# Fitting a helical minibinder to hemerythrin

The surface we are looking at belongs to hemerythrin from an Acidobacteriota bacterium. It is mostly helical, a spread of alanines, leucines and threonines interspersed with charged side chains and edged by loops. A 92-residue minibinder covers it, chiefly with its first helix. All the structures here are predictions, and every verdict on binding is computed from them, with nothing measured.

Here is the target: MDATTLLKNDHDAVRALFRAFAEAGADAVSRRTLYRTIRQELQLHSRLEEQVFYPAVMRVRAEPAREAVREALEDHHVMDGLLAELDQLEPEDASYSEKMRALQASVERHIEEEESAMFAQARIHLTDERLERLGRDMAALKESLGGDGVGPGARRESTTTGV

And here is the starting binder: DELAEIRLFLRRIKIALLILYVALKNKLREIQEKIKNSDDGDDDKGKYEEKRLMKEIKIAAKLLKKIEKLREELSKMKRERDRDDRDRDRDR

Folding the sequences together gives this model.
Amino acid sequence: MDATTLLKNDHDAVRALFRAFAEAGADAVSRRTLYRTIRQELQLHSRLEEQVFYPAVMRVRAEPAREAVREALEDHHVMDGLLAELDQLEPEDASYSEKMRALQASVERHIEEEESAMFAQARIHLTDERLERLGRDMAALKESLGGDGVGPGARRESTTTGV
Amino acid sequence: DELAEIRLFLRRIKIALLILYVALKNKLREIQEKIKNSDDGDDDKGKYEEKRLMKEIKIAAKLLKKIEKLREELSKMKRERDRDDRDRDRDR
Repeated sequence: MDATTLLKNDHDAVRALFRAFAEAGADAVSRRTLYRTIRQELQLHSRLEEQVFYPAVMRVRAEPAREAVREALEDHHVMDGLLAELDQLEPEDASYSEKMRALQASVERHIEEEESAMFAQARIHLTDERLERLGRDMAALKESLGGDGVGPGARRESTTTGV
Repeated sequence: DELAEIRLFLRRIKIALLILYVALKNKLREIQEKIKNSDDGDDDKGKYEEKRLMKEIKIAAKLLKKIEKLREELSKMKRERDRDDRDRDRDR
């Protein structure tokens, strides 16, 4: 599965989760569960892009590709801020629905820009074989990160400042 | 590898089942509103559908719990496999 197909499948799953959130109405248990799932999917998806896909697009050294990545990273920053605010709220809070709608709008705009401008740059500059390899790398990273985090015995053998 | 494929599959199934669960709860709410707004003496079909949806919702909730338990167990297996691989690499 090539990288753009994998990313589009993630986008479709997130859209479906937002639709389900809107349909849940005042059911606080469903809204809380759906938000947690949306947050997890968005954070995992953004991680795949930032660690695998965006670096590959940046390396093609075409200004339209680099601009698309810079804009996408700004979108991730905005989405992270909205997620942080939502994490401070309960589904019953008056501003919760407003923040969820703001998150949904930000995510939808990001998906539209990415599936148009960035995917066009990726298909112009990356071979089908390269896109397939990026897709495999993202699938492997998704499996590694999904639901279990960093391995329990991992050591940071590179000496970072502060330790 | 099979562990990786199963973990990714269960993730997709969890999302699909959660979406179905919410759709069933929304349908239940709609049927309950129709029963409440109709004349109470004569909606046997609505009451039958309500009971059927309640049963389906309970089944979906149980499946969600089972899937989360399996995902936790498979995450444990992956962490143990990753630890064992690291230990073997160190023994060289």

Every swap is made in the binder. We compare each mutant with the reference, meaning the best design so far.

## The middle of the first helix

We begin with Ile15Ser, and its predicted effect on binding is strongly negative. In the reference, Ile15 rests against target Leu17 and Glu41. With serine, the binder has no reliable placement, plausibly because a small polar group cannot replace that hydrocarbon contact.

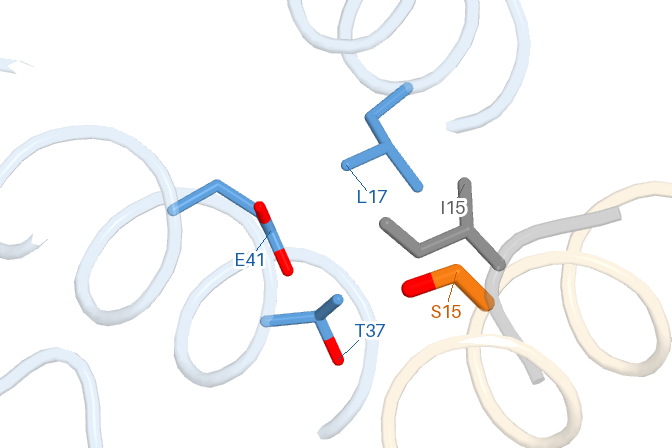
Ile15Ser beside target Leu17, Thr37 and Glu41, with the old side chain in gray, the new one in orange and target residues in blue. Dashes in these pictures mark polar contacts in a single prediction; some don't hold up in repeat predictions, and the text doesn't count them.

In the Arg11Tyr mutant, predicted recognition of the target is far poorer. Arg11 forms a salt bridge with target Glu41, although it also lies near the positive charge of target Lys142. Tyrosine cannot supply that bridge, which may be why the complex becomes uncertain.

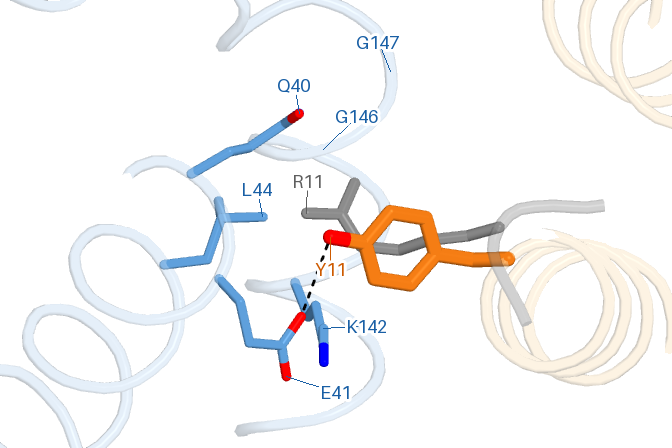
Arg11Tyr among target residues including Glu41, Leu44 and Lys142.

The Ile19Met swap seems, in the model, to hurt badly. Ile19 sits against target Ala16 and Leu17, and methionine leaves no convincing arrangement of the two chains. Both side chains are hydrophobic, so the branched shape of isoleucine probably matters.

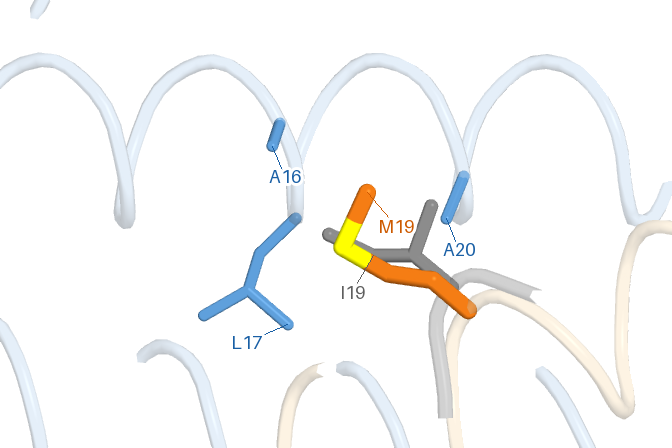
Ile19Met facing target Ala16, Leu17 and Ala20.

## Along the first helix and across to the second

Now take Lys25His/Ser75Ala, whose computed effect on binding is positive. Lys25 gives up a salt bridge with target Asp27, and histidine finds no lasting partner. On the second helix, position 75 goes from grazing target Asp148 to grazing Glu143. Meanwhile binder Asn26 gains contact with target Ala24, and binder Leu8 loses target Glu143. These contacts do not readily explain the gain, and we cannot credit either swap alone. Both enter the reference.

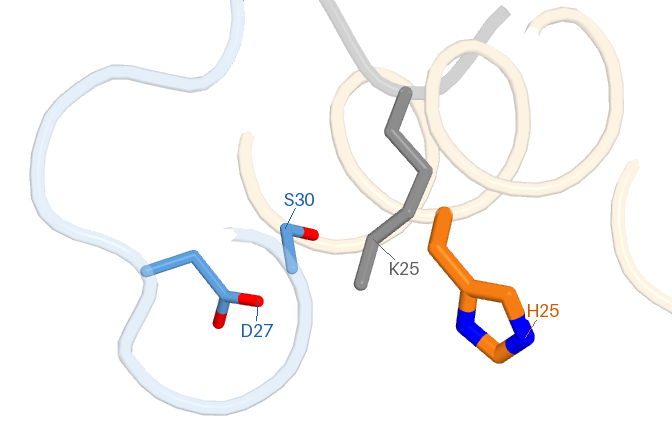
Lys25His near target Asp27 and Ser30.

With Arg11Leu/Lys14Ser, modelled recognition is much poorer. Binder Lys14 has no stable target contact, whereas Arg11 bridges to target Glu41, and without the two the binder's position is unresolved. Losing the bridge is the likelier cause, given the tyrosine result, though the swaps are not separated here.

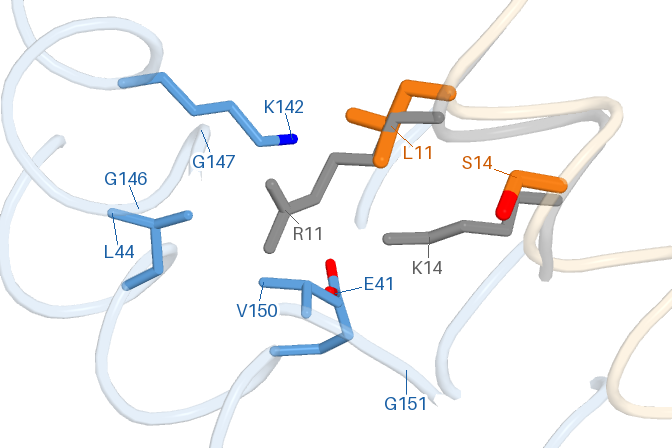
Arg11Leu/Lys14Ser laid onto the earlier design's pose, near target Glu41, Leu44 and Lys142.

The Leu8Pro/Leu18Tyr pair is predicted to hurt severely. Leu8 lies against target Ala139 and Lys142, and Leu18 against target Thr33 and Thr37. The mutant has no dependable docked position. Proline may disrupt the helix, tyrosine may crowd the threonines, or both.

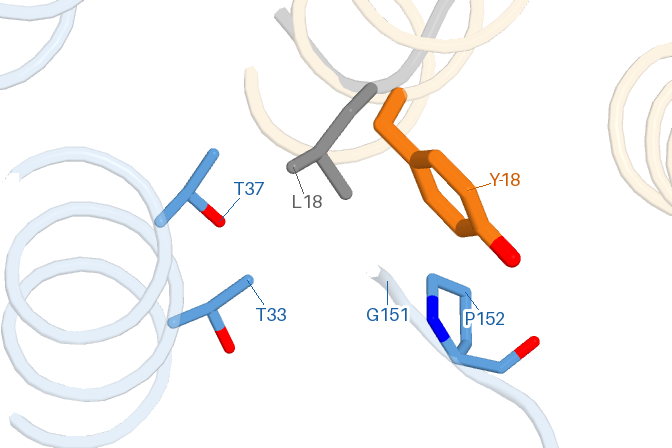
Leu18Tyr laid onto the earlier design's pose, beside target Thr33 and Thr37.

For Ala4Leu, the expected effect on binding is strongly positive. Near the start of the first helix, alanine reaches only target Glu143, while leucine also covers target Ala139 and Ala140. Their small methyl groups presumably leave room for a larger nonpolar partner. Binder Leu8 also regains target Glu143, and binder Arg71 forms a salt bridge with that same glutamate. We carry Leu4 forward.

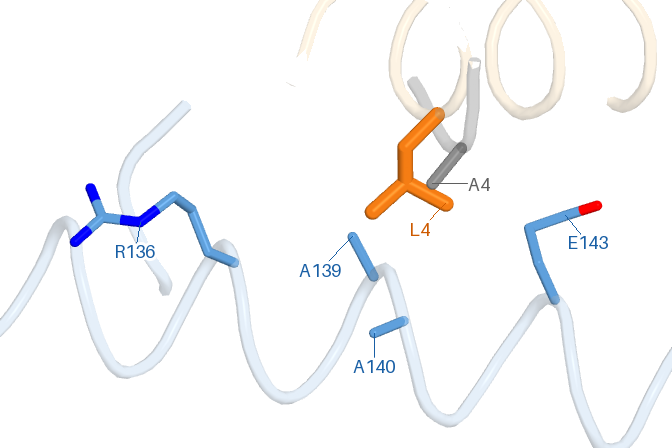
Ala4Leu against target Arg136, Ala139, Ala140 and Glu143.

In the Ile19Ala/Ala75Lys mutant, computed recognition is far poorer. Ile19 covers target Ala16, Leu17 and Ala20, but alanine merely skims the two alanines. Lys75 only brushes target Glu143, which loses its contacts with binder Leu8 and Arg71. The cost could come from a hollow at position 19, from disturbance around the glutamate, or from both.

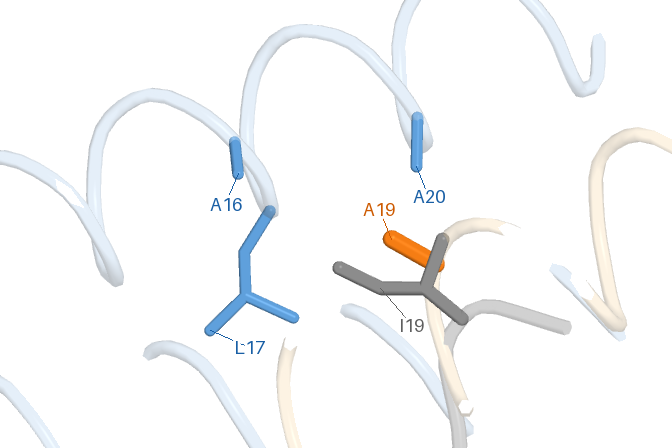
Ile19Ala opposite target Ala16, Leu17 and Ala20.

## The second helix and neighbouring contacts

The Glu72Arg swap seems to do essentially nothing to predicted binding. Glu72 has no persistent target partner, and arginine only just reaches Asp148 in a target loop. So marginal a contact apparently adds little, and we keep the reference.

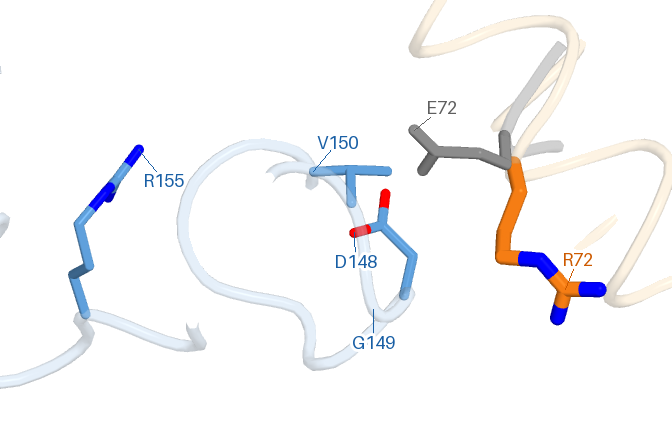
Glu72Arg near target Asp148, Gly149, Val150 and Arg155.

The modelled effect of Leu8Arg/Glu72Ala is sharply negative. Leu8 nestles among target Ala139, Lys142 and Glu143, and the mutant cannot be placed with confidence. Since position 72 tolerates a charge reversal, suspicion falls on putting arginine beside the target's lysine, although the alanine swap is not tested alone.

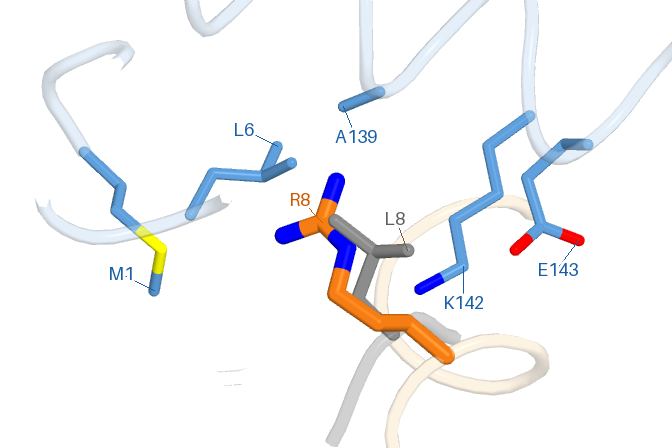
Leu8Arg with target Met1, Leu6, Ala139, Lys142 and Glu143.

In the Asp82Pro mutant, predicted recognition is intact. Neither residue holds onto the target, and this late stretch of the second helix may be remote enough to tolerate proline. The reference stays.

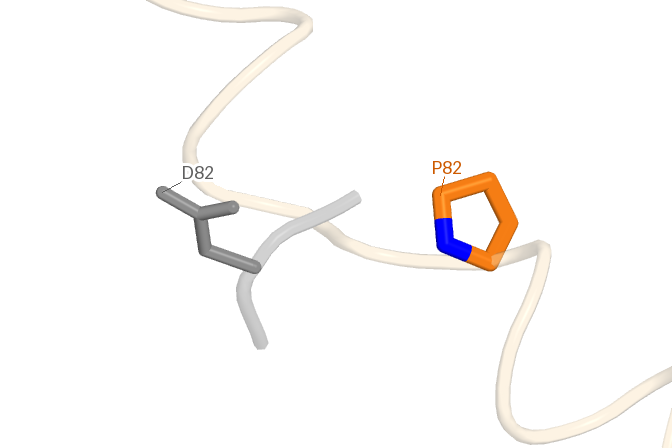
Asp82Pro, with the old binder laid onto the new pose and no target residue close enough to draw.

The Arg29Tyr/Arg71Lys pair seems, by computation, to hurt a great deal. Arg29, on the first helix, bridges to target Asp27, and Arg71 to target Glu143. Neither replacement keeps a steady contact, and binder Leu8 also slips off Glu143. Lysine preserves the charge but may lack the reach of arginine. With two bridges gone, we cannot apportion the loss.

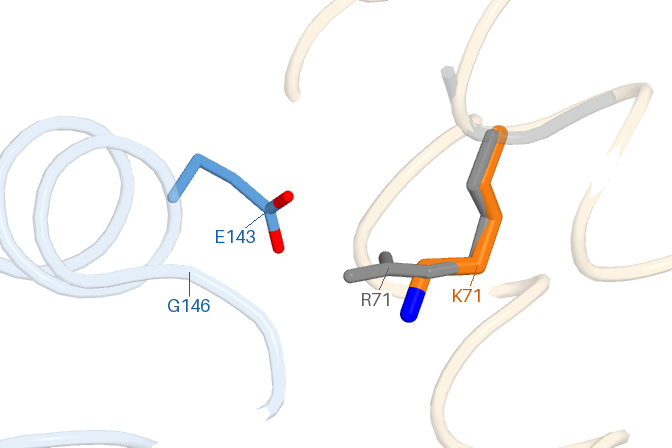
Arg71Lys beside target Glu143 and Gly146.

The predicted effect of Lys78His on binding is neutral. Neither side chain engages the target consistently. Elsewhere, binder Lys14 gains a salt bridge with target Asp148, while binder Val22 loses target Ser30. These shifts may offset each other, and we retain lysine.

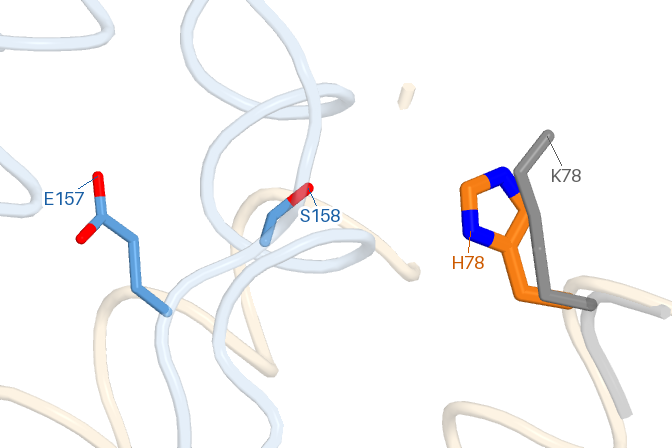
Lys78His with target Glu157 and Ser158.

## Around the rim of the interface

In the Asn26Ala mutant, modelled recognition is better. Asn26, on the first helix, touches target Ala24 and hydrogen bonds to target Ser30, whereas alanine only grazes target Asp27 and Ser30. But look at the neighbours: binder Val22 picks up target Thr33, and binder Arg29 shifts its packing from target Asp27 to Val29 while keeping its salt bridge. A smaller, helix-friendly residue may let this stretch settle more comfortably. This mutant becomes the reference.

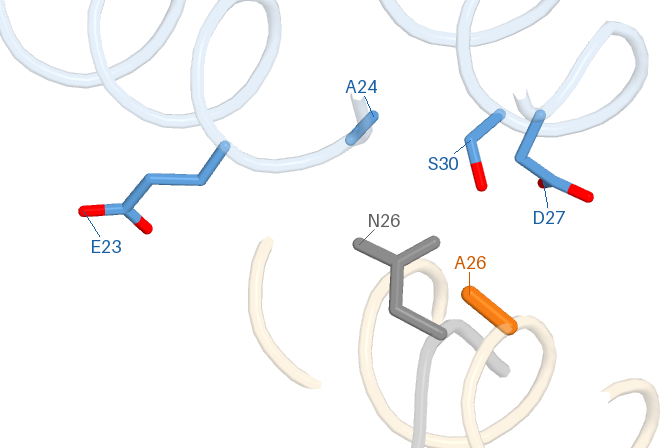
Asn26Ala near target Glu23, Ala24, Asp27 and Ser30.

The Lys78Tyr swap appears to make no real difference in the prediction. Lysine has no regular partner, and the ring makes only glancing contact with target Ala140, while binder Glu5 gains target Met1. As with histidine, the position looks peripheral, and the reference is unchanged.

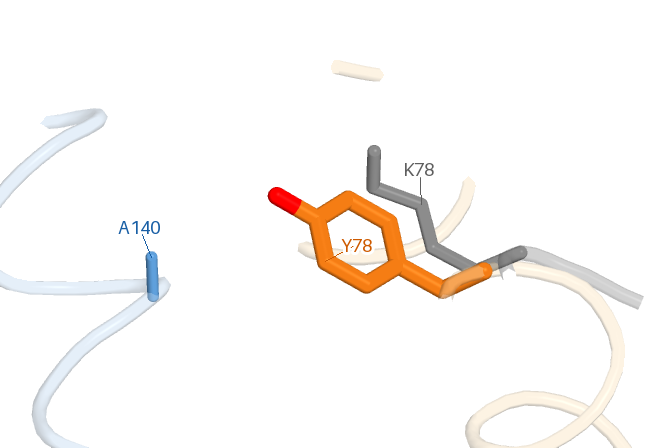
Lys78Tyr beside target Ala140.

For Glu68Lys, the computed effect on binding is neutral. This second-helix glutamate lightly touches target Gly147 and Asp148, and lysine forms no lasting contact. Offering that loop a positive charge again brings no evident benefit, so we keep glutamate.

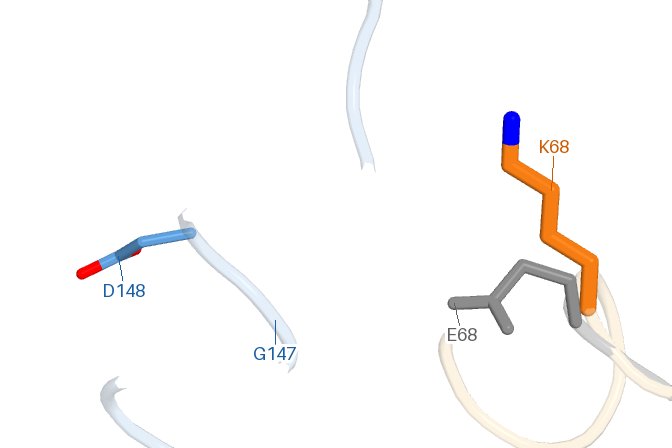
Glu68Lys near target Gly147 and Asp148.

In the Leu8Tyr mutant, recognition is predicted to be poorer. Tyrosine keeps target Ala139 and Lys142, reaches target Met1 and Leu6, and hydrogen bonds to target Asp10. Binder Glu5 and Arg12 also gain contacts, with target Met1 and Ala13 respectively. Yet position 8 lets go of target Glu143. The contacts alone do not settle why this is worse, but leucine may simply fit the space better, and it stays.

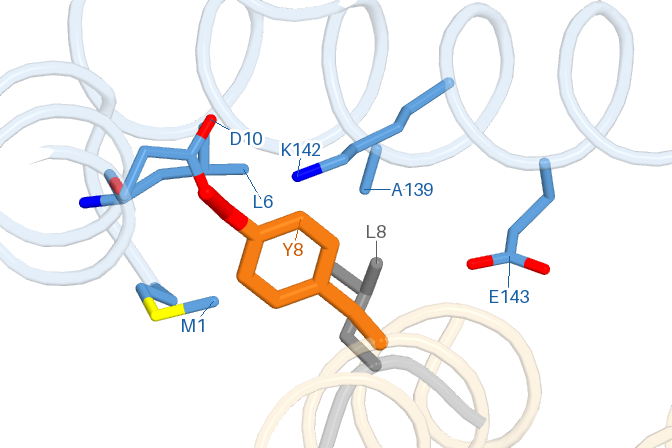
Leu8Tyr among target Met1, Leu6, Asp10, Ala139, Lys142 and Glu143.

## The whole interface

The best design overall carries Ala4Leu/Lys25His/Asn26Ala/Ser75Ala. Its interface is modelled with confidence, and its predicted binding is far better than that of the starting design.

Here is its sequence: DELLEIRLFLRRIKIALLILYVALHAKLREIQEKIKNSDDGDDDKGKYEEKRLMKEIKIAAKLLKKIEKLREELAKMKRERDRDDRDRDRDR

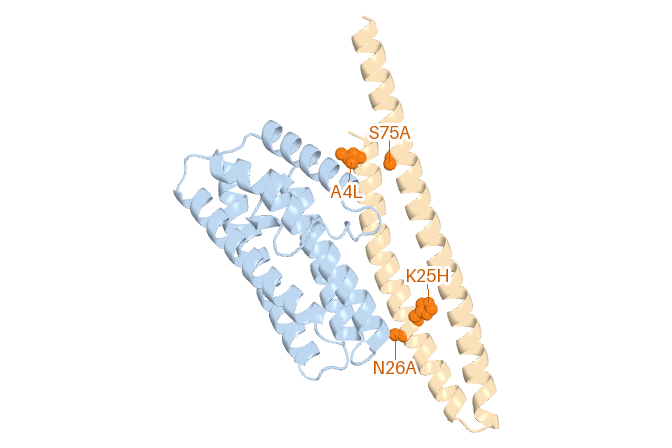
The final complex, with the target in pale blue, the binder in pale orange and side chains that differ from the start as orange spheres.

So what does this target want? The predictions favor a nonpolar stripe along the binder's first helix. Leucines at 4 and 8 cover the region around target Ala139, and isoleucines at 15 and 19 meet target Leu17. Binder Leu18 and Val22 continue the stripe over target Thr37 and Thr33, though neither is tested alone.

They also favor keeping arginines at 11, 29 and 71, facing target Glu41, Asp27 and Glu143 respectively, with the evidence for the last two coming from a joint swap. Binder Arg7, never varied, adds another bridge to Glu143. At position 26, a small alanine is preferred to asparagine, even at the price of a hydrogen bond.

The models argue against a small polar residue at 15, reshaping the side chain at 19, enlarging Leu8 or removing the charge at 11. The single swaps tried at 68, 72, 78 and 82 change little, so the predictions point to fit along the first helix, with its flanking salt bridges intact, as what matters most.